Substitutions in a minibinder against CutA

The target is the archaeal divalent-cation tolerance protein CutA: MVGGIWIVQTTLPGDWLEPYVGEWSSSLVQAGLAACVQRNRVTSVFLWDGAMESSEEWRVQIKTSGTKKDELVEAILNEHPYETPQIASWEAETTTDYAGWVEG

The starting design is a 68-residue minibinder: RQSDAEFIRAFREQRDEALAFVRENDPELYRRYEEAEARGASDEEMAELVRQIARLRIRSDRKSRKRR

The two are predicted to dock like this:
Amino acid sequence: MVGGIWIVQTTLPGDWLEPYVGEWSSSLVQAGLAACVQRNRVTSVFLWDGAMESSEEWRVQIKTSGTKKDELVEAILNEHPYETPQIASWEAETTTDYAGWVEG
Amino acid sequence: RQSDAEFIRAFREQRDEALAFVRENDPELYRRYEEAEARGASDEEMAELVRQIARLRIRSDRKSRKRR
Repeated sequence: MVGGIWIVQTTLPGDWLEPYVGEWSSSLVQAGLAACVQRNRVTSVFLWDGAMESSEEWRVQIKTSGTKKDELVEAILNEHPYETPQIASWEAETTTDYAGWVEG
Repeated sequence: RQSDAEFIRAFREQRDEALAFVRENDPELYRRYEEAEARGASDEEMAELVRQIARLRIRSDRKSRKRR
């Protein structure tokens, strides 16, 4: 049987030390907005002010429920170091037991 | 959470840069960290100080960057 969860993804500045990303992530879990937060290094390539930019960032991937997704996105916006952060989200199919665990 | 020892080790790898920021923005926290380090404080105490440093940086950086 299939259930649903939401994945919310953002990036944090690459010059943050890993413990800072950890504490930022832990606050979302402690607030009950996220069941799990994973992080990894990425290199981002994009245009900014007409110039090609390449920078190191932390990609942060967050598992949450449909009932918490909007509040999670608001918290990410409020606590984000960027004025206009990249935030993408999508619904994912998963097992019923895992969806239940994420919902809490 | 990571074990306290692993958490502290990750911080110490870049402690000079981290502590320069703390010294400028919260001199009392800087002094507390330096005193605890010099006295050989427990991993539990050191991890809590590192968490406080992390929170200082997070608060300071809120909406401070225009890069996307």

The site on CutA includes a largely nonpolar patch (Trp16, Leu17, Pro19, Tyr20, Trp24), the acidic Glu23 and Glu79, a loop running from His80 to Glu83, and strands bearing Phe46, Trp48 and Glu57. The binder has four helices and a basic tail. Every structure and effect described here comes from a computer prediction of the interface, and none was measured.

1. Problem: In the starting binder, Arg57 of helix 4 rests on target Tyr20, Lys66 in the tail meets target Glu83, and Glu17 of helix 2 has no stable contact. What do p.Glu17Val, p.Arg57Lys and p.Lys66Arg do together? Solution: Computed binding goes up, and this mutant becomes the running best. Lys57 keeps target Tyr20, Arg66 grazes target Trp48 and Glu83, and Val17 finds no partner. Binder Phe11 and Ile53 each lose a contact, so the contacts do not explain the gain.

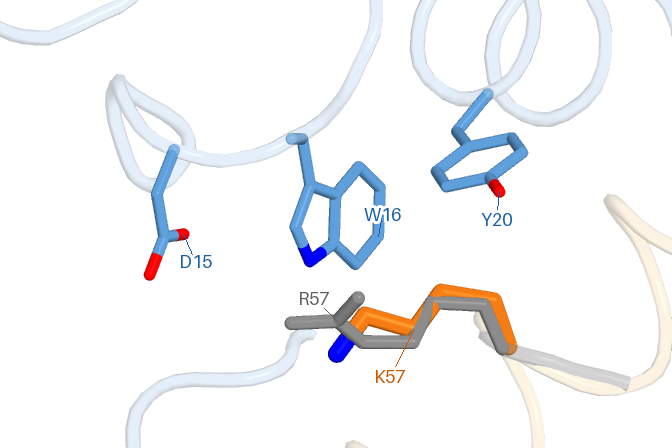
The p.Arg57Lys substitution, with the old side chain gray, the new one orange, and target Asp15, Trp16 and Tyr20 blue. Only one of the repeated predictions is pictured each time, with dashes for its possible hydrogen bonds; the text goes by what most predictions agree on, which may be fewer bonds.

2. Problem: Binder Lys63, at the end of helix 4, hydrogen-bonds to the target backbone at Leu77, His80 and Pro81. How does p.Lys63Arg fare? Solution: Predicted affinity rises, and the substitution is carried forward. Arg63 has no lasting contact, but binder Arg65 takes over the bond to target Leu77 while leaving Pro13 and Asp15. Binder Phe11 and Ile53 regain target Leu17 and Tyr20, respectively. The benefit may come from this rearrangement.

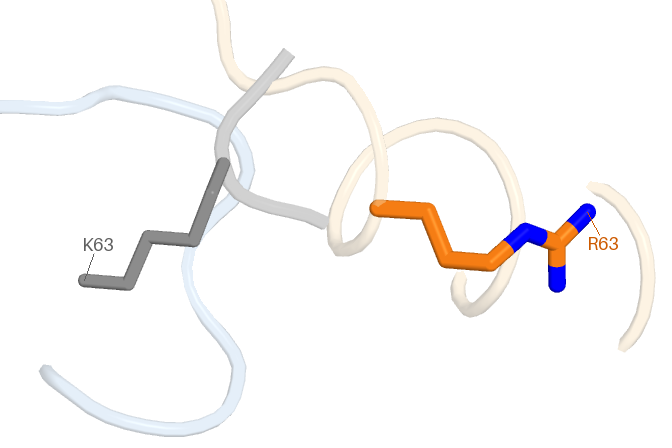
The p.Lys63Arg substitution, with the old binder laid onto the new pose and no target residue near enough to draw.

3. Problem: Binder Ala10 in helix 1 sits against target Pro19. What follows from p.Ala10Trp? Solution: There is a large predicted loss. Trp10 lies on target Glu18 instead, and binder Phe11 loses target Leu17 and Tyr20. The bulky indole probably keeps helix 1 from settling on the nonpolar patch.

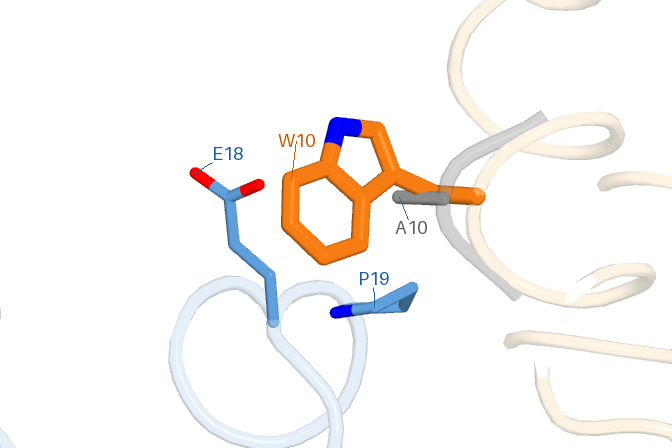
The p.Ala10Trp substitution beside target Glu18 and Pro19.

4. Problem: Binder Gln14, in a loop, touches target Leu17; Ala18 in helix 2 brushes target Leu17 and Tyr20; and Arg62 in helix 4 forms a salt bridge with target Glu79. What is the effect of p.Gln14Asp, p.Ala18Gly and p.Arg62Ala? Solution: The set is expected to help, and all three join the running best. Asp14 and Gly18 keep the earlier contacts. Ala62 still touches target Glu79 without the bridge, and binder Ile58 now reaches it too, while binder Arg67 loses a bridge to target Asp49. Closer packing may outweigh the lost charge pairs, though no single substitution can be credited.

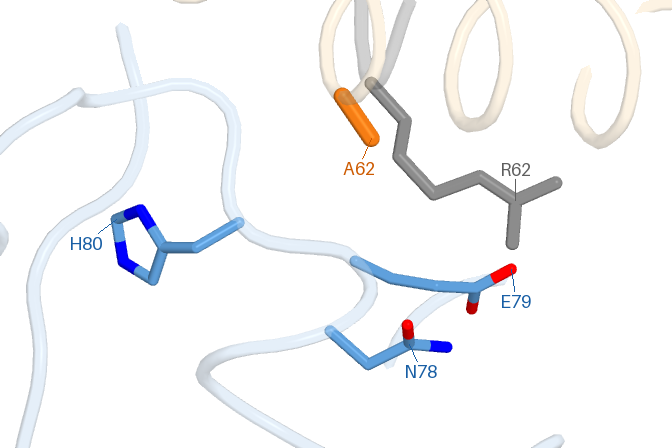
The p.Arg62Ala substitution with target Asn78, Glu79 and His80.

5. Problem: In binder helix 1, Phe7 contacts target Pro19, and Phe11 covers target Leu17, Pro19 and Tyr20. Ala54 in helix 4 lies against target Tyr20 and Glu23. What happens with p.Phe7His, p.Phe11Tyr and p.Ala54Val? Solution: Computed binding goes down sharply. Val54 keeps its partners, but His7 only skims target Glu23 and Tyr11 only skims Pro19. Binder Ala10 and Ile53 also lose their packing. More polar rings, extra bulk at position 54, or both may unseat the helices.

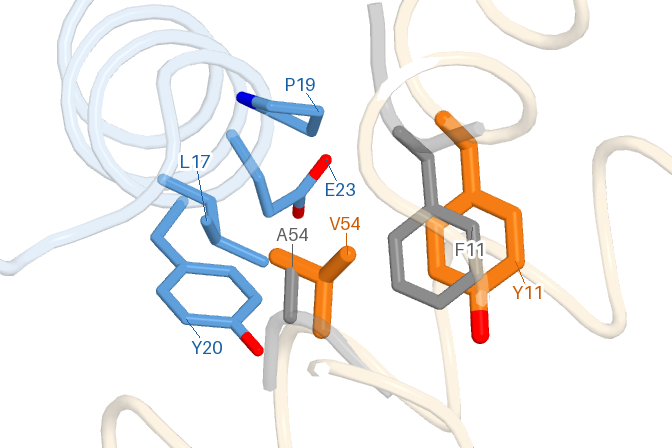
The p.Ala54Val and p.Phe11Tyr substitutions among target Leu17, Pro19, Tyr20 and Glu23.

6. Problem: Binder Arg55 in helix 4 leans on target Glu23 and pairs with target Glu79. Does p.Arg55Lys matter? Solution: Predicted affinity is about the same, and the running best stands. Lys55 keeps the Glu23 contact without the salt bridge, which suggests that this bridge contributes little.

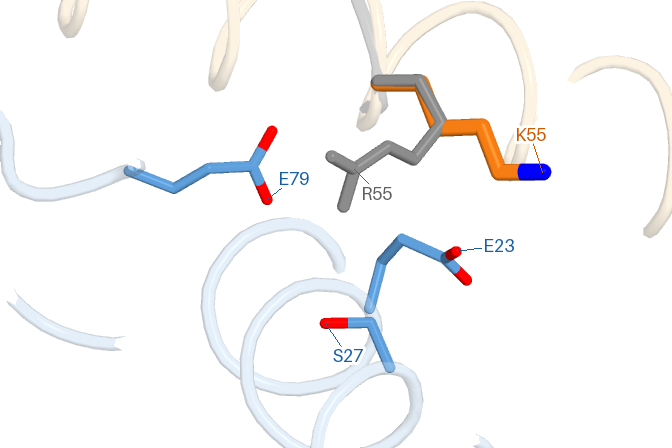
The p.Arg55Lys substitution near target Glu23, Ser27 and Glu79.

7. Problem: Binder Gln2, near the N terminus, has no regular partner; Phe11 covers target Leu17, Pro19 and Tyr20; and Arg55 meets target Glu23 and Glu79. How do p.Gln2Met, p.Phe11Tyr and p.Arg55Lys fare? Solution: They are expected to hurt badly. Tyr11 keeps its neighbors, Met2 grazes target Arg39, and Lys55 lacks the bridge. Binder Arg51 and Arg68 lose target Glu23 and Phe46, respectively. Since p.Arg55Lys alone is neutral, the tyrosine is a plausible culprit, as a hydroxyl is costly to bury in a nonpolar patch.

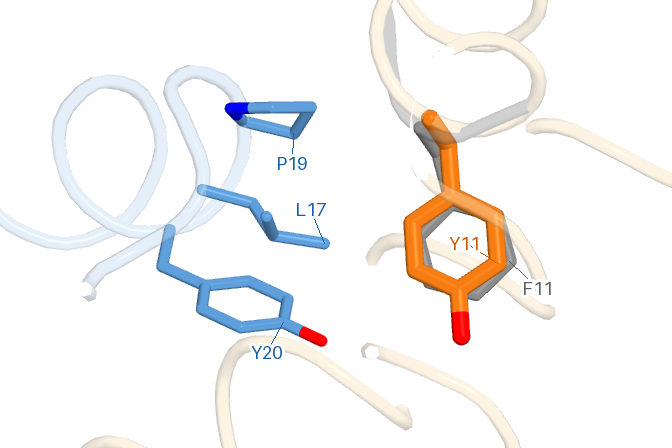
The p.Phe11Tyr substitution with target Leu17, Pro19 and Tyr20.

8. Problem: Binder Ser60 in helix 4 makes no consistent contact with CutA. What does p.Ser60Thr do? Solution: Computed binding is essentially unchanged, and the substitution is not kept. Thr60 also lacks a partner, so its added methyl group probably lies outside the interface.

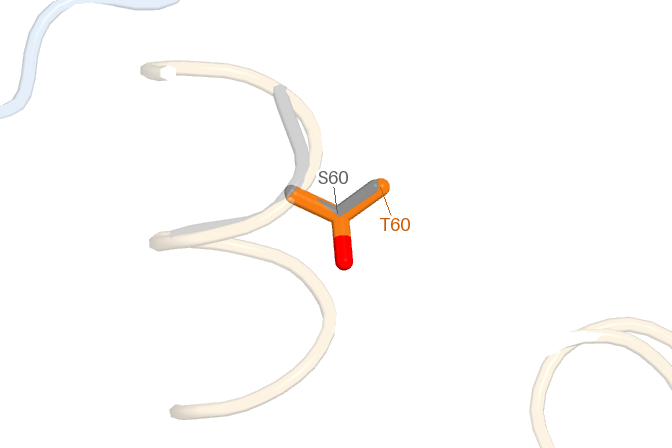
The p.Ser60Thr substitution, with no target residue close enough to draw.

9. Problem: Binder Phe11 lies on the nonpolar patch. In the tail, Arg65 hydrogen-bonds to the backbone of target Leu77, Asn78 and His80 and lies along Pro81 to Glu83, while Arg68 rests on target Phe46 and Trp48 and pairs with Glu57. What comes of p.Phe11Tyr, p.Arg65Glu and p.Arg68Lys? Solution: Predicted affinity falls steeply. Tyr11 keeps its contacts, and Lys68 holds target Phe46 and Glu57 while trading Trp48 for Thr11 and Tyr82. Glu65 retains only a faint touch on target Glu83. A carboxylate cannot donate hydrogen bonds to backbone carbonyls and may be repelled here, although Tyr11 could share the blame.

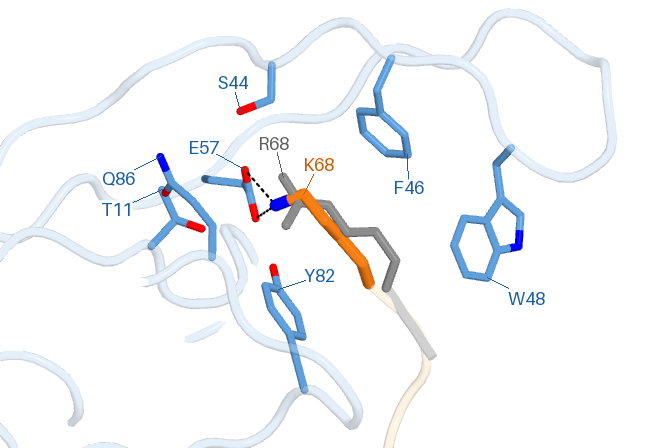
The p.Arg68Lys substitution amid target residues including Thr11, Phe46, Trp48, Glu57 and Tyr82.

10. Problem: Binder Ala54 faces target Tyr20 and Glu23. What is expected of p.Ala54Trp? Solution: The predicted loss is large. The mutant cannot be placed reliably on the target, so its contacts are unknown. Helix 4 probably approaches too closely here to leave room for an indole.

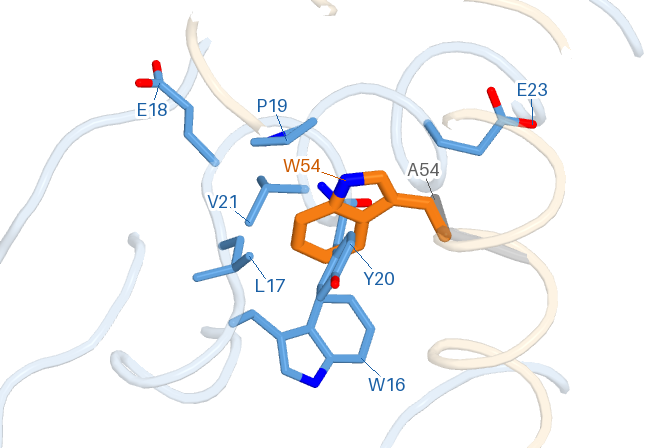
The p.Ala54Trp mutant laid onto the earlier design's pose, near target residues including Pro19, Tyr20 and Glu23.

11. Problem: In binder helix 4, Arg51 touches target Glu23 and Ile53 touches target Tyr20, while the terminal Arg68 engages target Phe46, Trp48 and Glu57. What do p.Arg51Tyr, p.Ile53Tyr and p.Arg68Tyr do? Solution: Computed binding goes far down, and no dependable pose emerges. Removing positive charges near target glutamates or crowding Tyr20 could be responsible, but the effects cannot be separated.

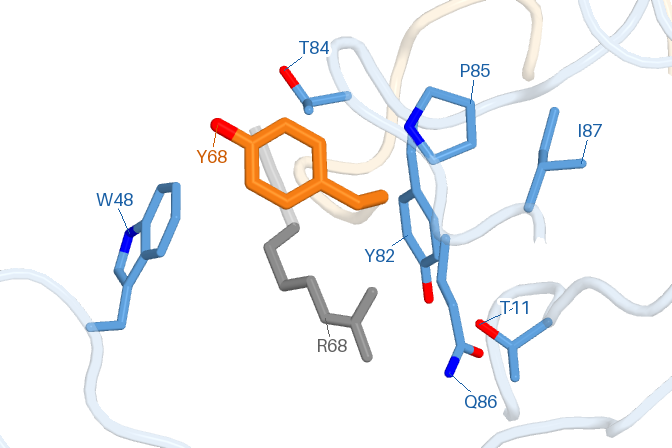
The p.Arg68Tyr substitution laid onto the earlier design's pose, near target residues including Thr11, Trp48 and Tyr82.

12. Problem: Binder Gly18 brushes target Leu17 and Tyr20, Ala54 meets target Tyr20 and Glu23, and Arg65 bonds to the target backbone around His80. How do p.Gly18Phe, p.Ala54Ile and p.Arg65Trp turn out? Solution: This combination is expected to hurt greatly. The pose is too uncertain to assign contacts. All three add bulk, and crowding at position 54 would fit the valine and tryptophan mutants there.

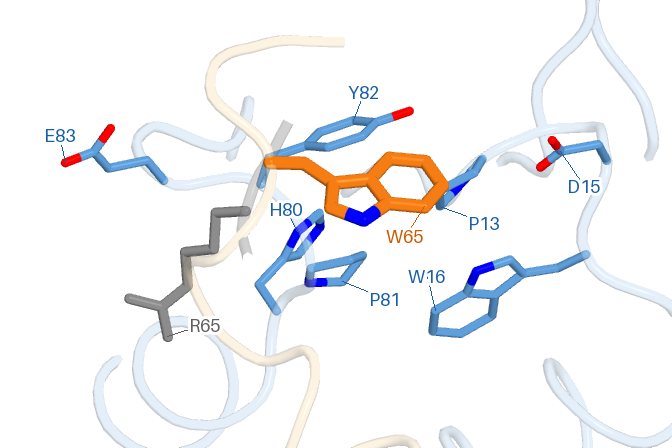
The p.Arg65Trp substitution with target residues including Pro13, His80, Pro81 and Tyr82.

13. Problem: Binder Phe7 rests on target Pro19, Tyr30 in helix 3 has no stable contact, and Arg65 bonds to target Leu77, Asn78 and His80. What results from p.Phe7Val, p.Tyr30Ala and p.Arg65Lys? Solution: Predicted affinity holds roughly level, leaving the running best in place. Lys65 keeps all its predecessor's partners except Asn78. Val7 only grazes target Pro19, which binder Val50 now contacts. Lysine seems able to stand in as a hydrogen-bond donor, and the ring at position 7 appears dispensable in this setting.

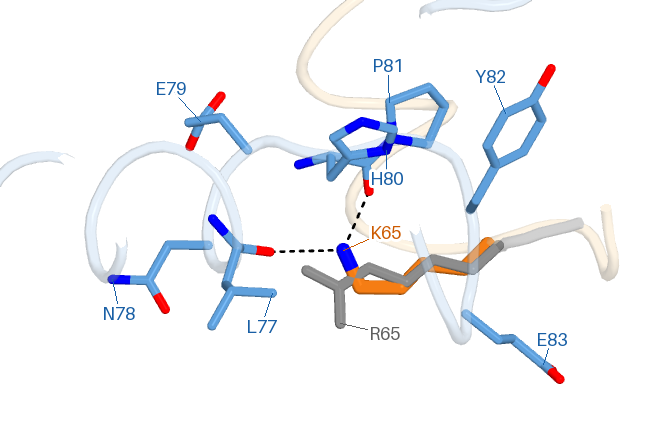
The p.Arg65Lys substitution alongside target Leu77 through Glu83.

14. Problem: Binder Asp14, in the loop after helix 1, contacts target Leu17. What does p.Asp14Pro change? Solution: Computed binding goes down. Pro14 still touches Leu17, but binder Ile53 loses target Tyr20. Proline restricts the backbone and lacks an amide hydrogen, so it may alter how the loop positions the helices.

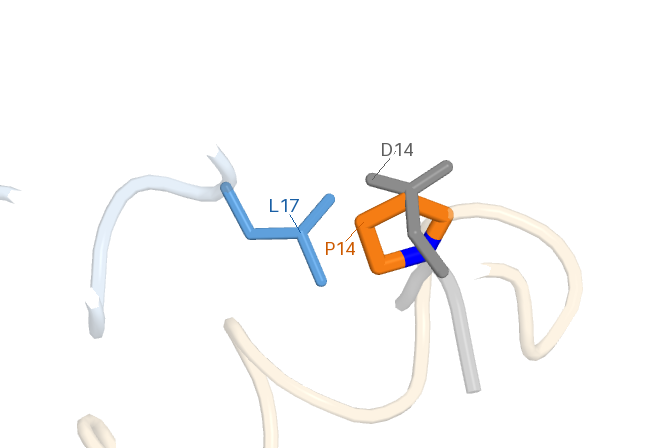
The p.Asp14Pro substitution next to target Leu17.

15. Problem: Binder Asp61 in helix 4 hydrogen-bonds to target Trp16 and touches Pro81, Arg51 meets target Glu23, and Arg65 bonds to the target backbone. What follows from p.Arg51Leu, p.Asp61His and p.Arg65Lys? Solution: A large predicted loss results. Leu51 and Lys65 preserve the old contacts, whereas His61 lies on Trp16 without the hydrogen bond. Binder Phe11 loses target Leu17 and Tyr20, and binder Ile53 also leaves Tyr20. Because Lys65 is tolerated in mutant 13, losing the aspartate is a likelier cause, though Leu51 is not cleared.

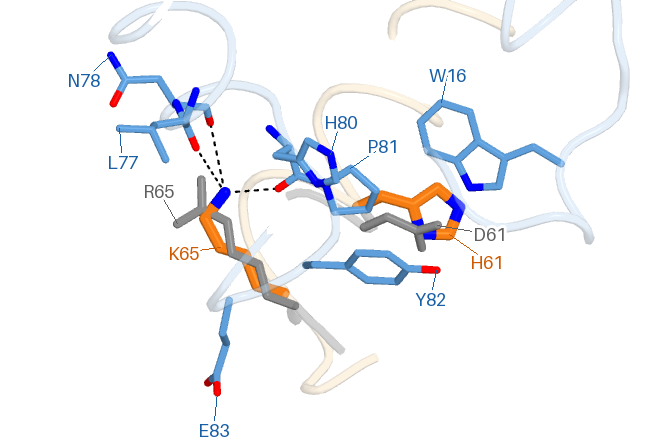
The p.Arg65Lys and p.Asp61His substitutions with target residues including Trp16, Leu77, His80 and Pro81.

16. Problem: Binder Arg51 touches target Glu23, Arg65 bonds to target Leu77, Asn78 and His80, and Arg68 pairs with target Glu57 beside Phe46 and Trp48. How do p.Arg51Lys, p.Arg65Met and p.Arg68Lys fare? Solution: Predicted affinity falls. Lys51 keeps its contact, and Lys68 keeps the aromatic rings but not the salt bridge. Met65 lies on target Pro13, Pro81 and Tyr82, with main-chain bonds to Pro81 and Glu83. The tail appears to slip, perhaps because the methionine side chain cannot donate hydrogen bonds, and the missing bridge may add to the cost.

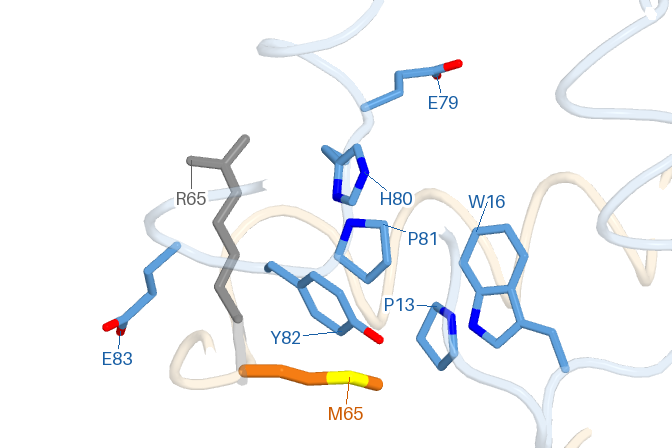
The p.Arg65Met substitution with target Pro13, Trp16 and Glu79 through Glu83.

17. Problem: Binder Arg55 meets target Glu23 and Glu79, Ala62 touches target Glu79, and Arg65 bonds to the target backbone around His80. What do p.Arg55Tyr, p.Ala62Asn and p.Arg65Tyr bring? Solution: Computed binding goes down a long way. Tyr55, Asn62 and Tyr65 hydrogen-bond to target Glu23, His80 and Asp15, respectively, and Tyr65 also pairs with the target loop's main chain. However, binder Arg66 loses target Pro13 and its salt bridge to Asp15. The new bonds probably fail to offset a shifted tail and less positive charge beside an acidic surface.

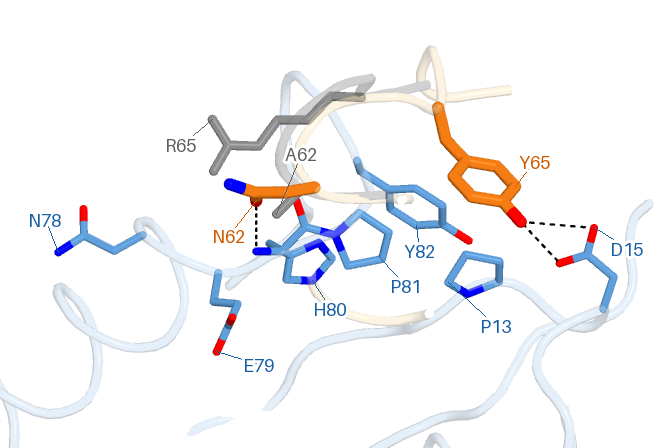
The p.Arg65Tyr and p.Ala62Asn substitutions with target residues including Pro13, Asp15, Glu79 and His80.

The best design overall is mutant 4, with a large predicted gain over the start. It carries p.Gln14Asp, p.Glu17Val, p.Ala18Gly, p.Arg57Lys, p.Arg62Ala, p.Lys63Arg and p.Lys66Arg, and its interface is modelled with confidence.

Its sequence is: RQSDAEFIRAFREDRDVGLAFVRENDPELYRRYEEAEARGASDEEMAELVRQIARLKIRSDARSRRRR

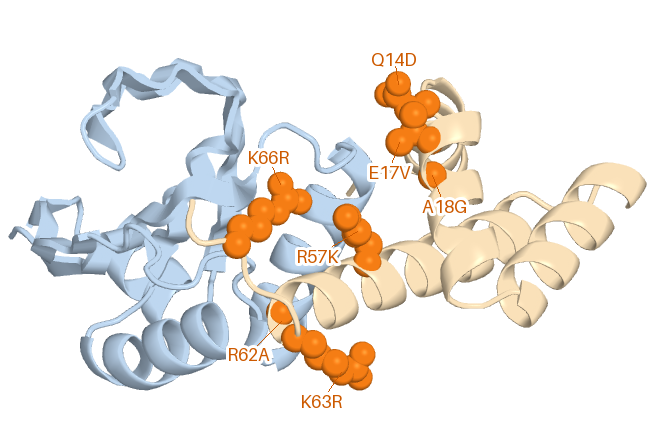
The whole final complex, with the target pale blue, the binder pale orange, and side chains that differ from the start as orange spheres.

Against target Leu17, Pro19 and Tyr20, the predictions favor a close nonpolar fit, with phenylalanine at binder position 11 and small alanines at 10 and 54. Along helix 4, the favored design sets Ile58 against target Trp16 and Trp24 and uses Asp61 as a hydrogen-bond acceptor for Trp16. Salt bridges to target Glu79 appear optional.

In the tail, the predictions favor a long, positive hydrogen-bond donor, arginine or lysine, at binder position 65. They also place Arg66 by target Asp15, and Arg68 by target Phe46, Trp48 and Glu57. They argue against tryptophan at binder position 10 or 54 and proline at 14. On evidence from combined substitutions only, they also disfavor tyrosine at 11, branched residues at 54, histidine at 61, and acidic or uncharged residues at 65.